Scientist: The target is an RNA recognition motif-containing protein from Paraburkholderia rhizosphaerae, possibly just one domain of it: MAGAIVSKEADMGELWVSNIQKEVSDDEIRKFLCGYGFPSFDWIQRIDGTGASPAALLGFDTVHGYALRNLQPRVHNLFWKNRRVTVQVLPERDEY

The starting binder is a nanobody: QVQLQESGGGLVQAGGSLRLSCAASGRTLSTYSMGWFRQAPGKEREFVAAIHWSINVTYDADSVKGRFAISRDNAKNTVYLQMNSLKPEDTAVYYCAASREPRIARPPPDYDYWGQGTQVTVSS

Modelled complex:
């Protein structure tokens, strides 16, 4: 009865990492997360919202959301680069 | 299939404001990252603003930063573009677009569904 996830979209994960100064490089973010056991992200997009803390959206093309959720507590609310970093694993999309 | 329809365009004096709406039917917008684009005569379609599908995160083009704001109302299945401090350079047809791509602020080919557009004309 157990269903297997066979969709490629079900194998993807997204992280929202907040409160990272814009001067912090993408490579520094990668090294930080990898140092806590995250796989290397496949893409990153920096977000400098007018009324929000600088942040980054990270994509993991072949990493299941469950894996990211297990790792998220290792870095969430850590003090790093003079900021308390917040990390949120985004929900998986409903295919319809 | 998602079907998108823009409204709210028109003629406005420089310094004025307009609010564009993009109503969706067919599927809910809660699974799509949304964007606004614009195209002036003789120019390529250019990015204006985007909003992430899951979280309330937005990104504005430099040319409109501080003047325009994208938002959405999932209960109404609608995305908005609030345009303030309008300039003649903002004159264009404005398009709403939807993408399953998780990244936002993507170029036009990354968007799967497009509205028909609404004309905004800013007079000096």
């Amino acid at each position: 009865m157990a269903g297997a996830i066979v969709s490629k979209e079900a194998d993807m994960g997204e992280l929202w990492v907040s409160n990272i100064q814009k001067e912090v490089s993408d490579d520094e973010i990668r090294k930080f997360l990898c140092g806590y056991g995250f796989p290397s992200f496949d893409w990153i997009q920096r977000i400098d919202g007018t009324g929000a803390s600088p942040a980054a959206l990270l994509g993991f093309d072949t990493v299941h959301g469950y894996a990211l959720r297990n790792l998220q507590p290792r870095v969430h609310n850590l003090f790093w680069k003079n900021r308390r970093v917040t990390v949120q694993v985004l929900p998986e999309r409903d295919e319809y | 299939q998602v079907q998108l329809q823009e409204s709210g365009g028109g003629l406005v004096q420089a310094g004025g404001s307009l609010r564009l709406s993009c109503a969706a039917s067919g599927r809910t917008l809660s699974t799509y990252s949304m964007g606004w684009f614009r195209q002036a005569p003789g120019k390529e379609r250019e990015f204006v603003a985007a909003i992430h599908w899951s979280i309330n995160v937005t990104y504005d083009a430099d040319s409109v930063k501080g003047r325009f704001a994208i938002s959405r109302d999932n209960a109404k299945n609608t995305v908005y573009l609030q345009m303030n401090s309008l300039k003649p350079e903002d004159t264009a047809v404005y398009y709403c677009a939807a993408s399953r791509e998780p990244r936002i602020a993507r170029p036009p080919p990354d968007y799967d569904y497009w509205g028909q557009g609404t004309q905004v004309t800013v007079s000096s």

Numbering runs sequentially along each chain, with no antibody scheme. How does the binder sit?

Colleague: All structures here are computed, and each verdict on binding is a prediction about the interface, not a measurement. In CDR1, the binder's Arg27 and Thr31 touch the target's tail at Tyr96 and Asp94. In CDR2, His52 and Trp53 hydrogen-bond to the target's Glu14, while Trp53, Ser54, Ile55 and Val57 cover a surface that includes its Trp16, Ile47, Leu90 and Pro91. CDR3 rests against the target's Trp43 and makes backbone hydrogen bonds to its Gln45 and Arg93.

Scientist: What does I104D do, in CDR3?

Colleague: Predicted affinity falls. The binder's Ile104 packs against the target's Ile47 and hydrogen-bonds through its backbone to Gln45. With aspartate, the complex cannot be placed reliably, so there are no new contacts to read. A charge is probably a poor neighbour for that hydrophobic strand residue. The start remains the incumbent, the design each variant is built on and compared with.

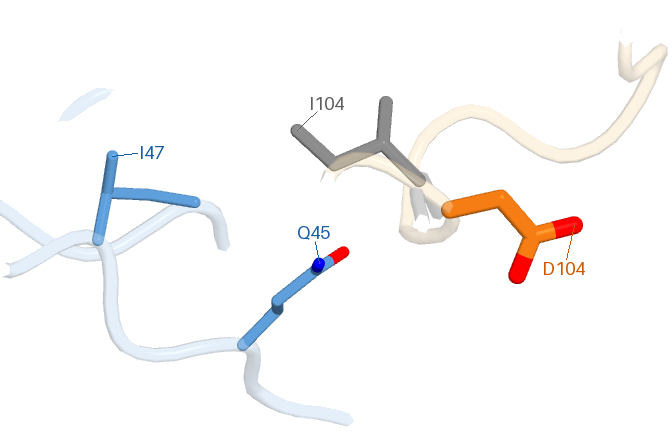
I104D beside the target's Gln45 and Ile47, with the old side chain gray, the new one orange and target residues blue. Here and below, any dashes link polar atoms that lie close in one sampled model; the text follows the consensus of the predictions, so the two can differ.

Scientist: And S54F, in CDR2?

Colleague: Predicted binding is stronger, and this becomes the incumbent. Both serine and phenylalanine touch the target's Pro91, but a flat aromatic ring can cover much more of a proline, which may explain the gain. The binder's Trp53 also picks up the target's Leu90, although its His52 gives up the hydrogen bond to Glu14.

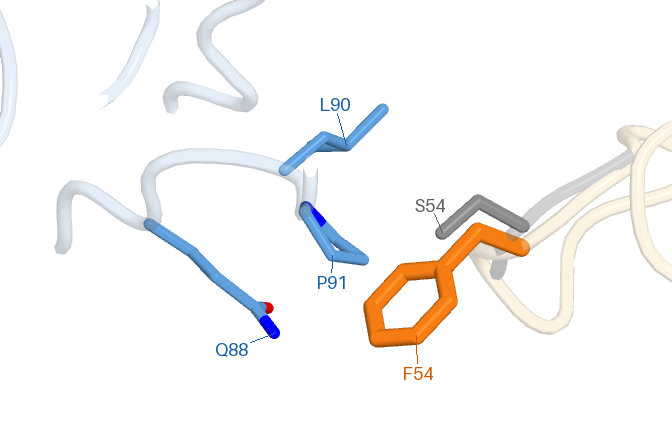
S54F with the target's Gln88, Leu90 and Pro91.

Scientist: What about P102R, in CDR3?

Colleague: It raises predicted affinity and is carried forward. Proline here touches only the target's Trp43. Arginine keeps that contact, packs against Met12 and Glu14, hydrogen-bonds to the backbone of Gly13 and Phe60, and forms salt bridges with Glu14 and Asp61. A long, positive side chain seems well matched to this acidic site. Elsewhere, the binder's Thr58 and Tyr59 gain hydrogen bonds to the target's backbone at Thr50 and Asp48.

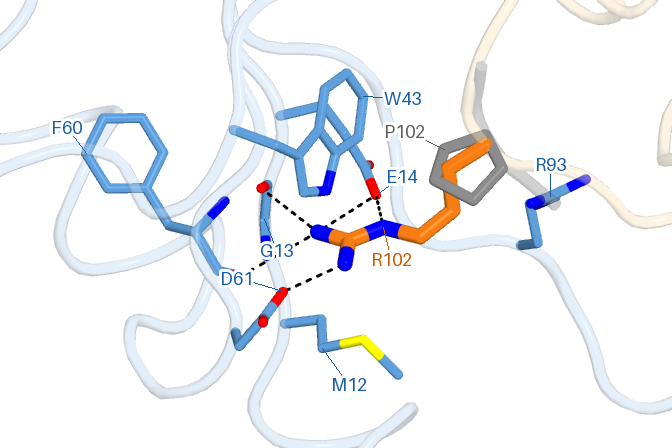
P102R among the target's Met12, Gly13, Glu14, Trp43, Phe60 and Asp61.

Scientist: How does S99R fare, in the same loop?

Colleague: Predicted affinity falls sharply. The binder's Ser99 only grazes the target's Arg93, and arginine finds no lasting partner. The binder's Arg100 now lies near the like charge of Arg93, and its Arg27, Thr58 and Tyr59 lose hydrogen bonds to the target's backbone. The extra bulk or charge may disturb how the loop sits.

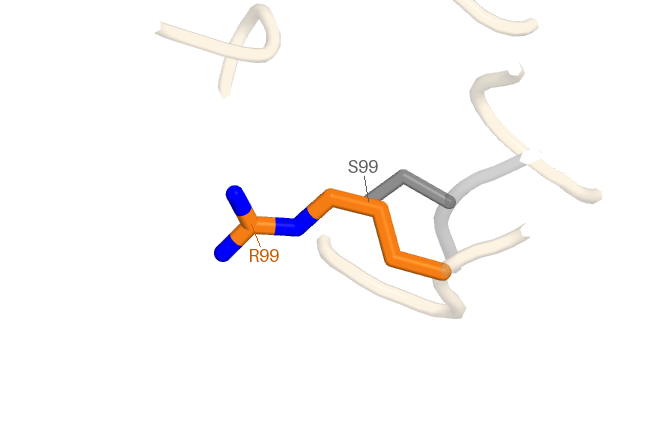
S99R, with no target residue near enough to be drawn.

Scientist: Take Y32F+W53A, across CDR1 and CDR2.

Colleague: Predicted binding is much weaker. In the incumbent, Tyr32 just brushes the target's Tyr96, whereas Trp53 lies against its Leu90, Pro91 and Arg93. The variant has no dependable modelled pose. Removing the large indole ring is the likelier cause, but the pair cannot separate the two edits.

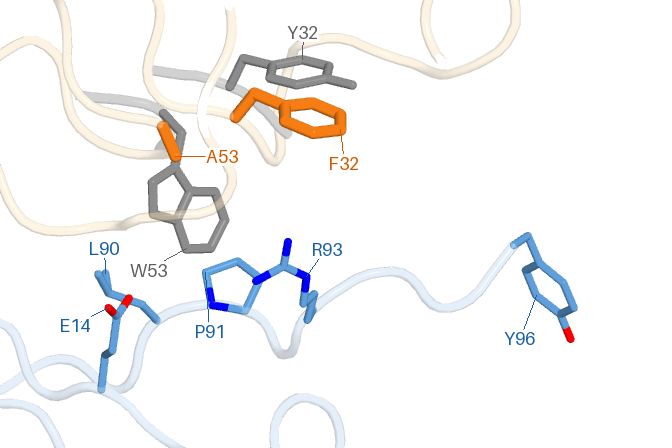
Y32F+W53A with the target's Glu14, Leu90, Pro91, Arg93 and Tyr96.

Scientist: And W53Q by itself?

Colleague: There is a large fall in predicted affinity, again without a trustworthy pose. Replacing the binder's Trp53 is therefore enough to do the damage. Glutamine can make hydrogen bonds, but presumably lacks the broad face needed to span the target's Leu90, Pro91 and Arg93.

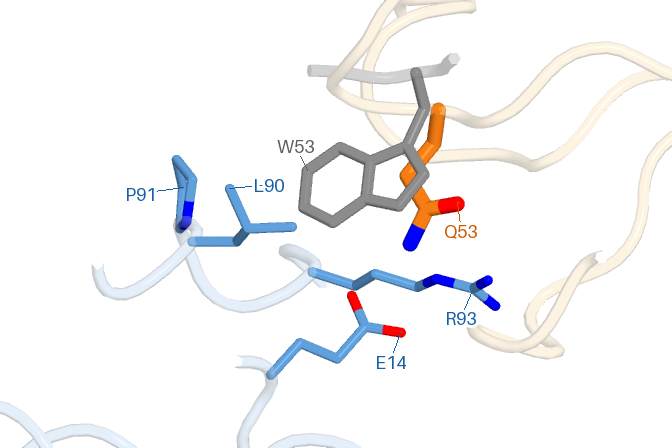
W53Q with the target's Glu14, Leu90, Pro91 and Arg93.

Scientist: What happens with T31F+V57P, in CDR1 and CDR2?

Colleague: Predicted affinity rises, and both edits join the incumbent. Phe31 keeps threonine's packing and backbone hydrogen bond with the target's Arg93, and adds Asp94. Pro57 keeps valine's contacts with the target's Trp16, Ile47 and Gly49, and adds Ala52. The binder's Ile55 shifts from the target's Leu90 to Ile47, its His52 gains the target's Leu57, and its Ile104 packs against Gln45. Wider coverage by the ring or a stiffer loop from the proline could be responsible, so neither gets sole credit.

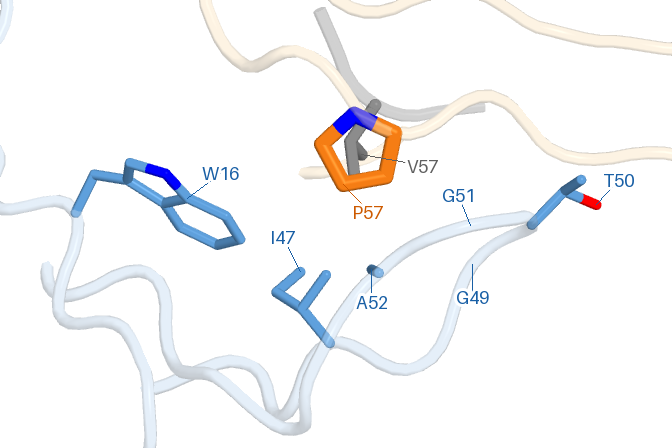
V57P with the target's Trp16, Ile47, Gly49 and Ala52.

Scientist: How about F31W+R100Q, in CDR1 and CDR3?

Colleague: That pair makes predicted binding far weaker. Trp31 retains phenylalanine's contacts and even reaches the target's Glu92. Gln100 keeps the backbone hydrogen bond to the target's Arg93 and removes the close pairing of positive charges, but loses arginine's packing there. The binder's Ile104 also stops packing against the target's Gln45. Arginines can stack despite their charge, so that lost packing may matter, though the bulkier tryptophan could equally be at fault.

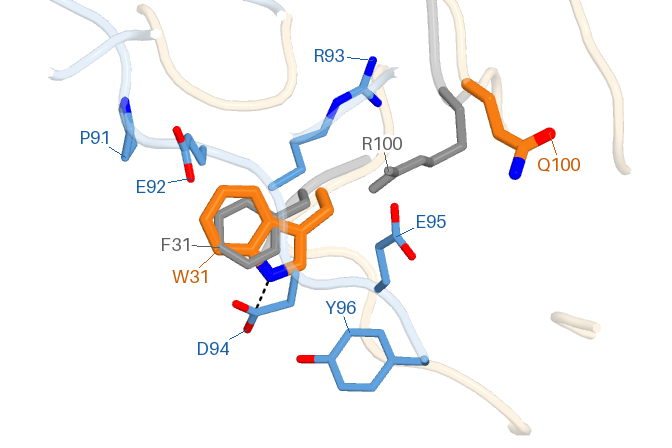
F31W+R100Q along the target's tail from Pro91 to Tyr96.

Scientist: And the charge reversal E101R, in CDR3?

Colleague: Predicted affinity is essentially unchanged, so the incumbent stays. Glutamate and arginine alike make only glancing contact with the target's Arg93. This binder position apparently sits too far out for its charge to count.

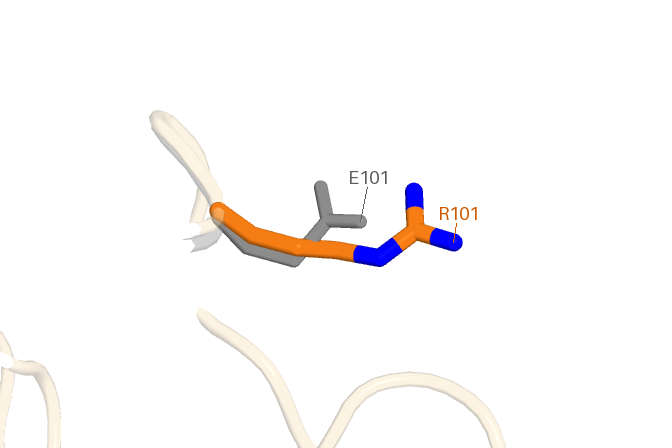
E101R, with no target residue within drawing range.

Scientist: What does F54I give, in CDR2?

Colleague: A steep fall in predicted affinity. Isoleucine touches the target's Leu90 and Pro91, just as the incumbent's phenylalanine does, so the local partners don't explain it. Further off, the binder's Arg27, Ile55 and Pro57 lose the target's Tyr96, Ile47 and Gly49, respectively. A branched side chain may seat the loop differently from a flat ring.

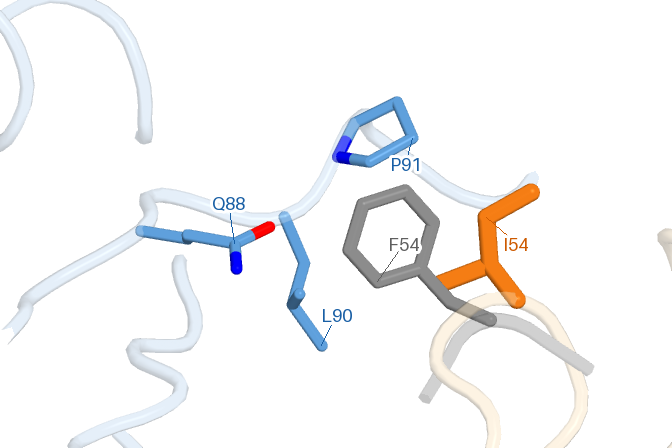
F54I with the target's Gln88, Leu90 and Pro91.

Scientist: Consider I55F+R102S, in CDR2 and CDR3.

Colleague: Predicted binding is considerably weaker. Ser102 still touches the target's Trp43 and hydrogen-bonds to Glu14 and Arg93, but both salt bridges and the bonds to the Gly13 and Phe60 backbone are gone. Phe55 keeps the target's Trp16 and trades Ile47 for Leu90. The binder's Phe31, His52 and Pro57 each lose a contact too. The missing salt bridges are a natural suspect, but either edit could contribute.

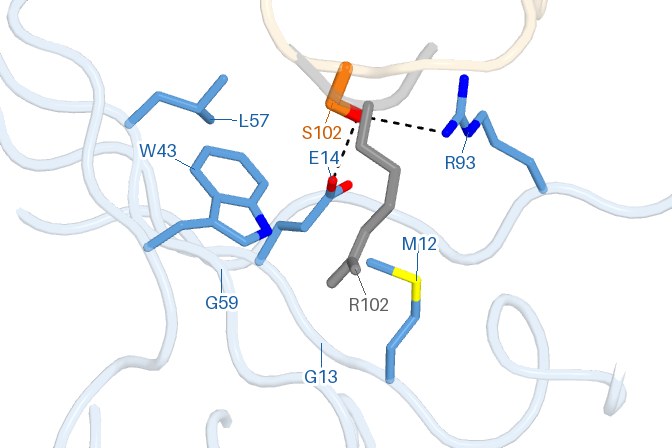
R102S with the target's Met12, Gly13, Glu14, Trp43 and Arg93.

Scientist: What about I55M alone?

Colleague: Predicted affinity drops a long way. The binder's Ile55 bridges the target's Trp16 and Ile47, while methionine holds only Trp16. The binder's Phe54 gains Trp16, but its Phe31, His52 and Pro57 let go of the target's Asp94, Leu57 and Gly49. Both side chains are hydrophobic, so isoleucine's compact, branched shape is probably what fits.

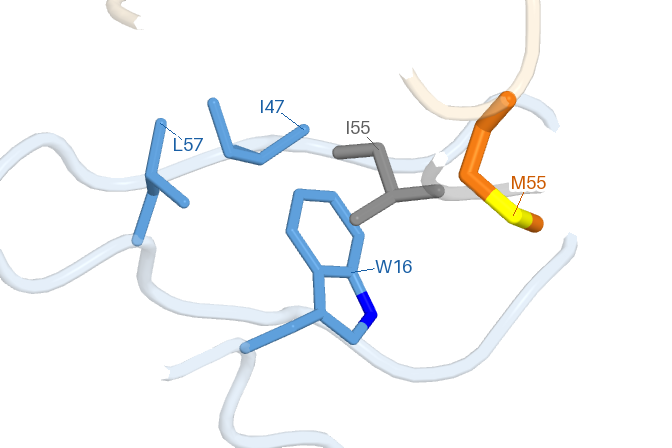
I55M with the target's Trp16, Ile47 and Leu57.

Scientist: And W53R+I55M, both in CDR2?

Colleague: Predicted binding is weaker than the incumbent's, though the loss is smaller than with I55M alone. Met55 again misses the target's Ile47. Arg53 gives up tryptophan's contacts with the target's Leu90 and Pro91 and packs against the like-charged Arg93, but forms a salt bridge with Glu14. That bridge may offer some compensation, as may the binder's Phe54 reaching the target's Trp16 and Gln88.

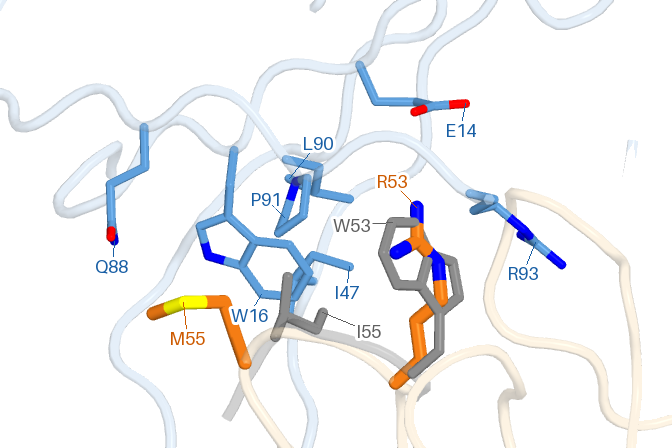
W53R+I55M with the target's Glu14, Trp16, Ile47, Leu90, Pro91 and Arg93.

Scientist: How does F54L+R100H compare, in CDR2 and CDR3?

Colleague: It lowers predicted affinity greatly. Leu54 still touches the target's Leu90 and Pro91, yet the binder's Ile55 loses the target's Ile47, and its Pro57 loses Gly49 and Ala52. His100 keeps the backbone hydrogen bond to the target's Arg93 without arginine's packing. The loosened CDR2 echoes F54I, but the blame cannot be divided.

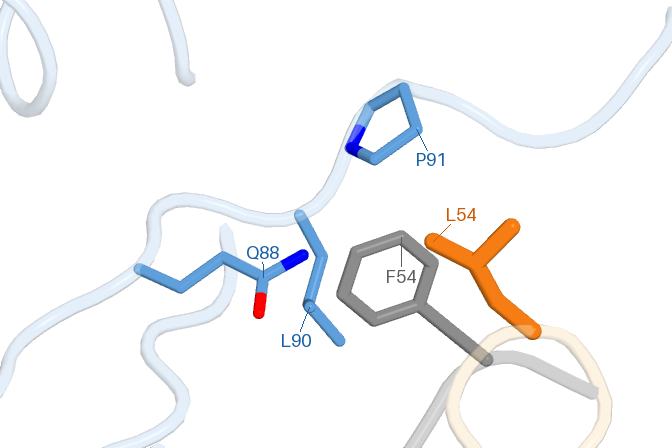
F54L with the target's Gln88, Leu90 and Pro91.

Scientist: What comes of R27H+R100L, in CDR1 and CDR3?

Colleague: Predicted affinity falls. Neither new residue keeps a consistent hold on the target, so the binder loses Arg27's packing against Tyr96 and Arg100's packing and backbone bond with Arg93. Its Leu29 and Tyr32 take up contacts with the target's Arg93, while its Phe31 stops packing against Arg93 and Asp94. The tail appears to be held differently and less well, through either edit or both.

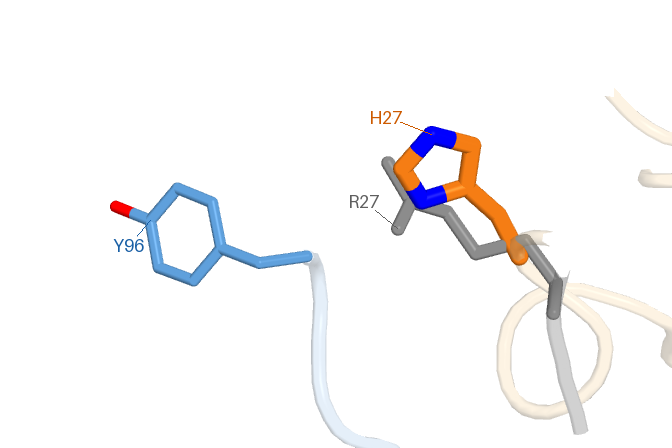
R27H near the target's Tyr96, with the old binder laid onto the new pose.

Scientist: And R102P, restoring the original CDR3 residue?

Colleague: Predicted binding becomes much weaker. Proline keeps only the target's Trp43, losing the salt bridges to Glu14 and Asp61, the bonds to the backbone and the packing against Met12. The binder's Ile55, Pro57 and Ile104 each shed a contact as well. This single edit shows that Arg102 still matters in the prediction after the changes around it.

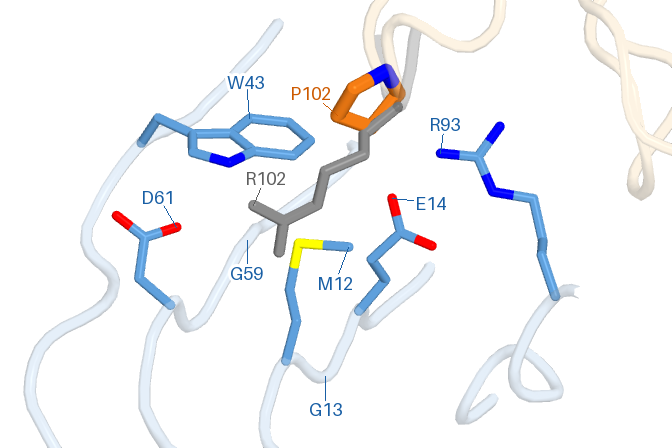
R102P with the target's Met12, Gly13, Glu14, Trp43 and Asp61.

Scientist: What does I55W do, in CDR2?

Colleague: Predicted affinity falls heavily. Tryptophan keeps the target's Trp16 but reaches toward Gln88 in place of Ile47. The binder's Pro57 also loses the target's Ile47 and Gly49, and its His52 loses the target's Leu57. As with methionine and phenylalanine, a larger side chain seems to spoil the close fit of CDR2.

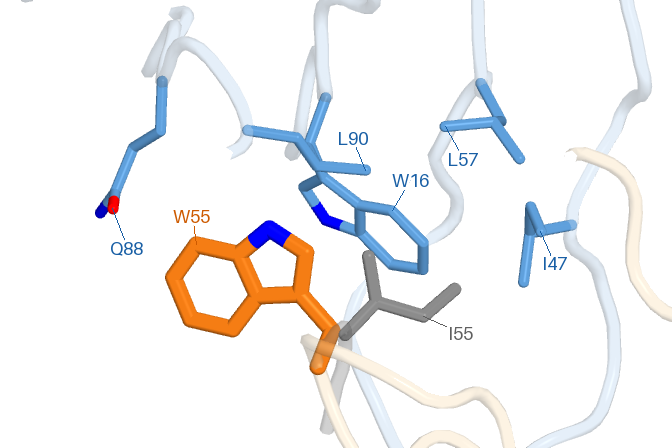
I55W with the target's Trp16, Ile47, Leu57, Gln88 and Leu90.

Scientist: Which design is best overall?

Colleague: The incumbent carrying T31F+S54F+V57P+P102R. Its predicted binding is far stronger than the start's, although the modelled interface is only moderately confident and real binding is unknown.

Its sequence is: QVQLQESGGGLVQAGGSLRLSCAASGRTLSFYSMGWFRQAPGKEREFVAAIHWFINPTYDADSVKGRFAISRDNAKNTVYLQMNSLKPEDTAVYYCAASRERRIARPPPDYDYWGQGTQVTVSS

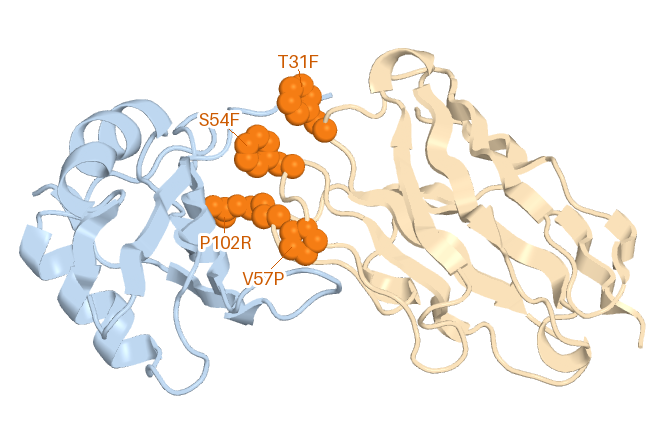
The whole final complex, with the target pale blue, the binder pale orange and side chains that differ from the start as orange spheres.

Scientist: So what does this target want from a binder?

Colleague: The predictions favor arginine at binder position 102, reaching the target's acidic Glu14 and Asp61. They favor aromatic rings, Trp53 and Phe54, over the target's Leu90 and Pro91, and a compact Ile55 between its Trp16 and Ile47, with hydrophobic Ile104 also against Ile47. Phe31 and Pro57 are favored as a pair. Arg100 looks worth keeping beside the target's Arg93 despite the like charge, though it is only ever changed alongside another edit. Binder position 101 tolerates either charge.

On the binder, the predictions argue against aspartate at 104, arginine at 99, shortening Arg102, giving up the ring at 53 or 54, and enlarging Ile55. Being hydrophobic is not enough in CDR2, where shape appears to matter as much.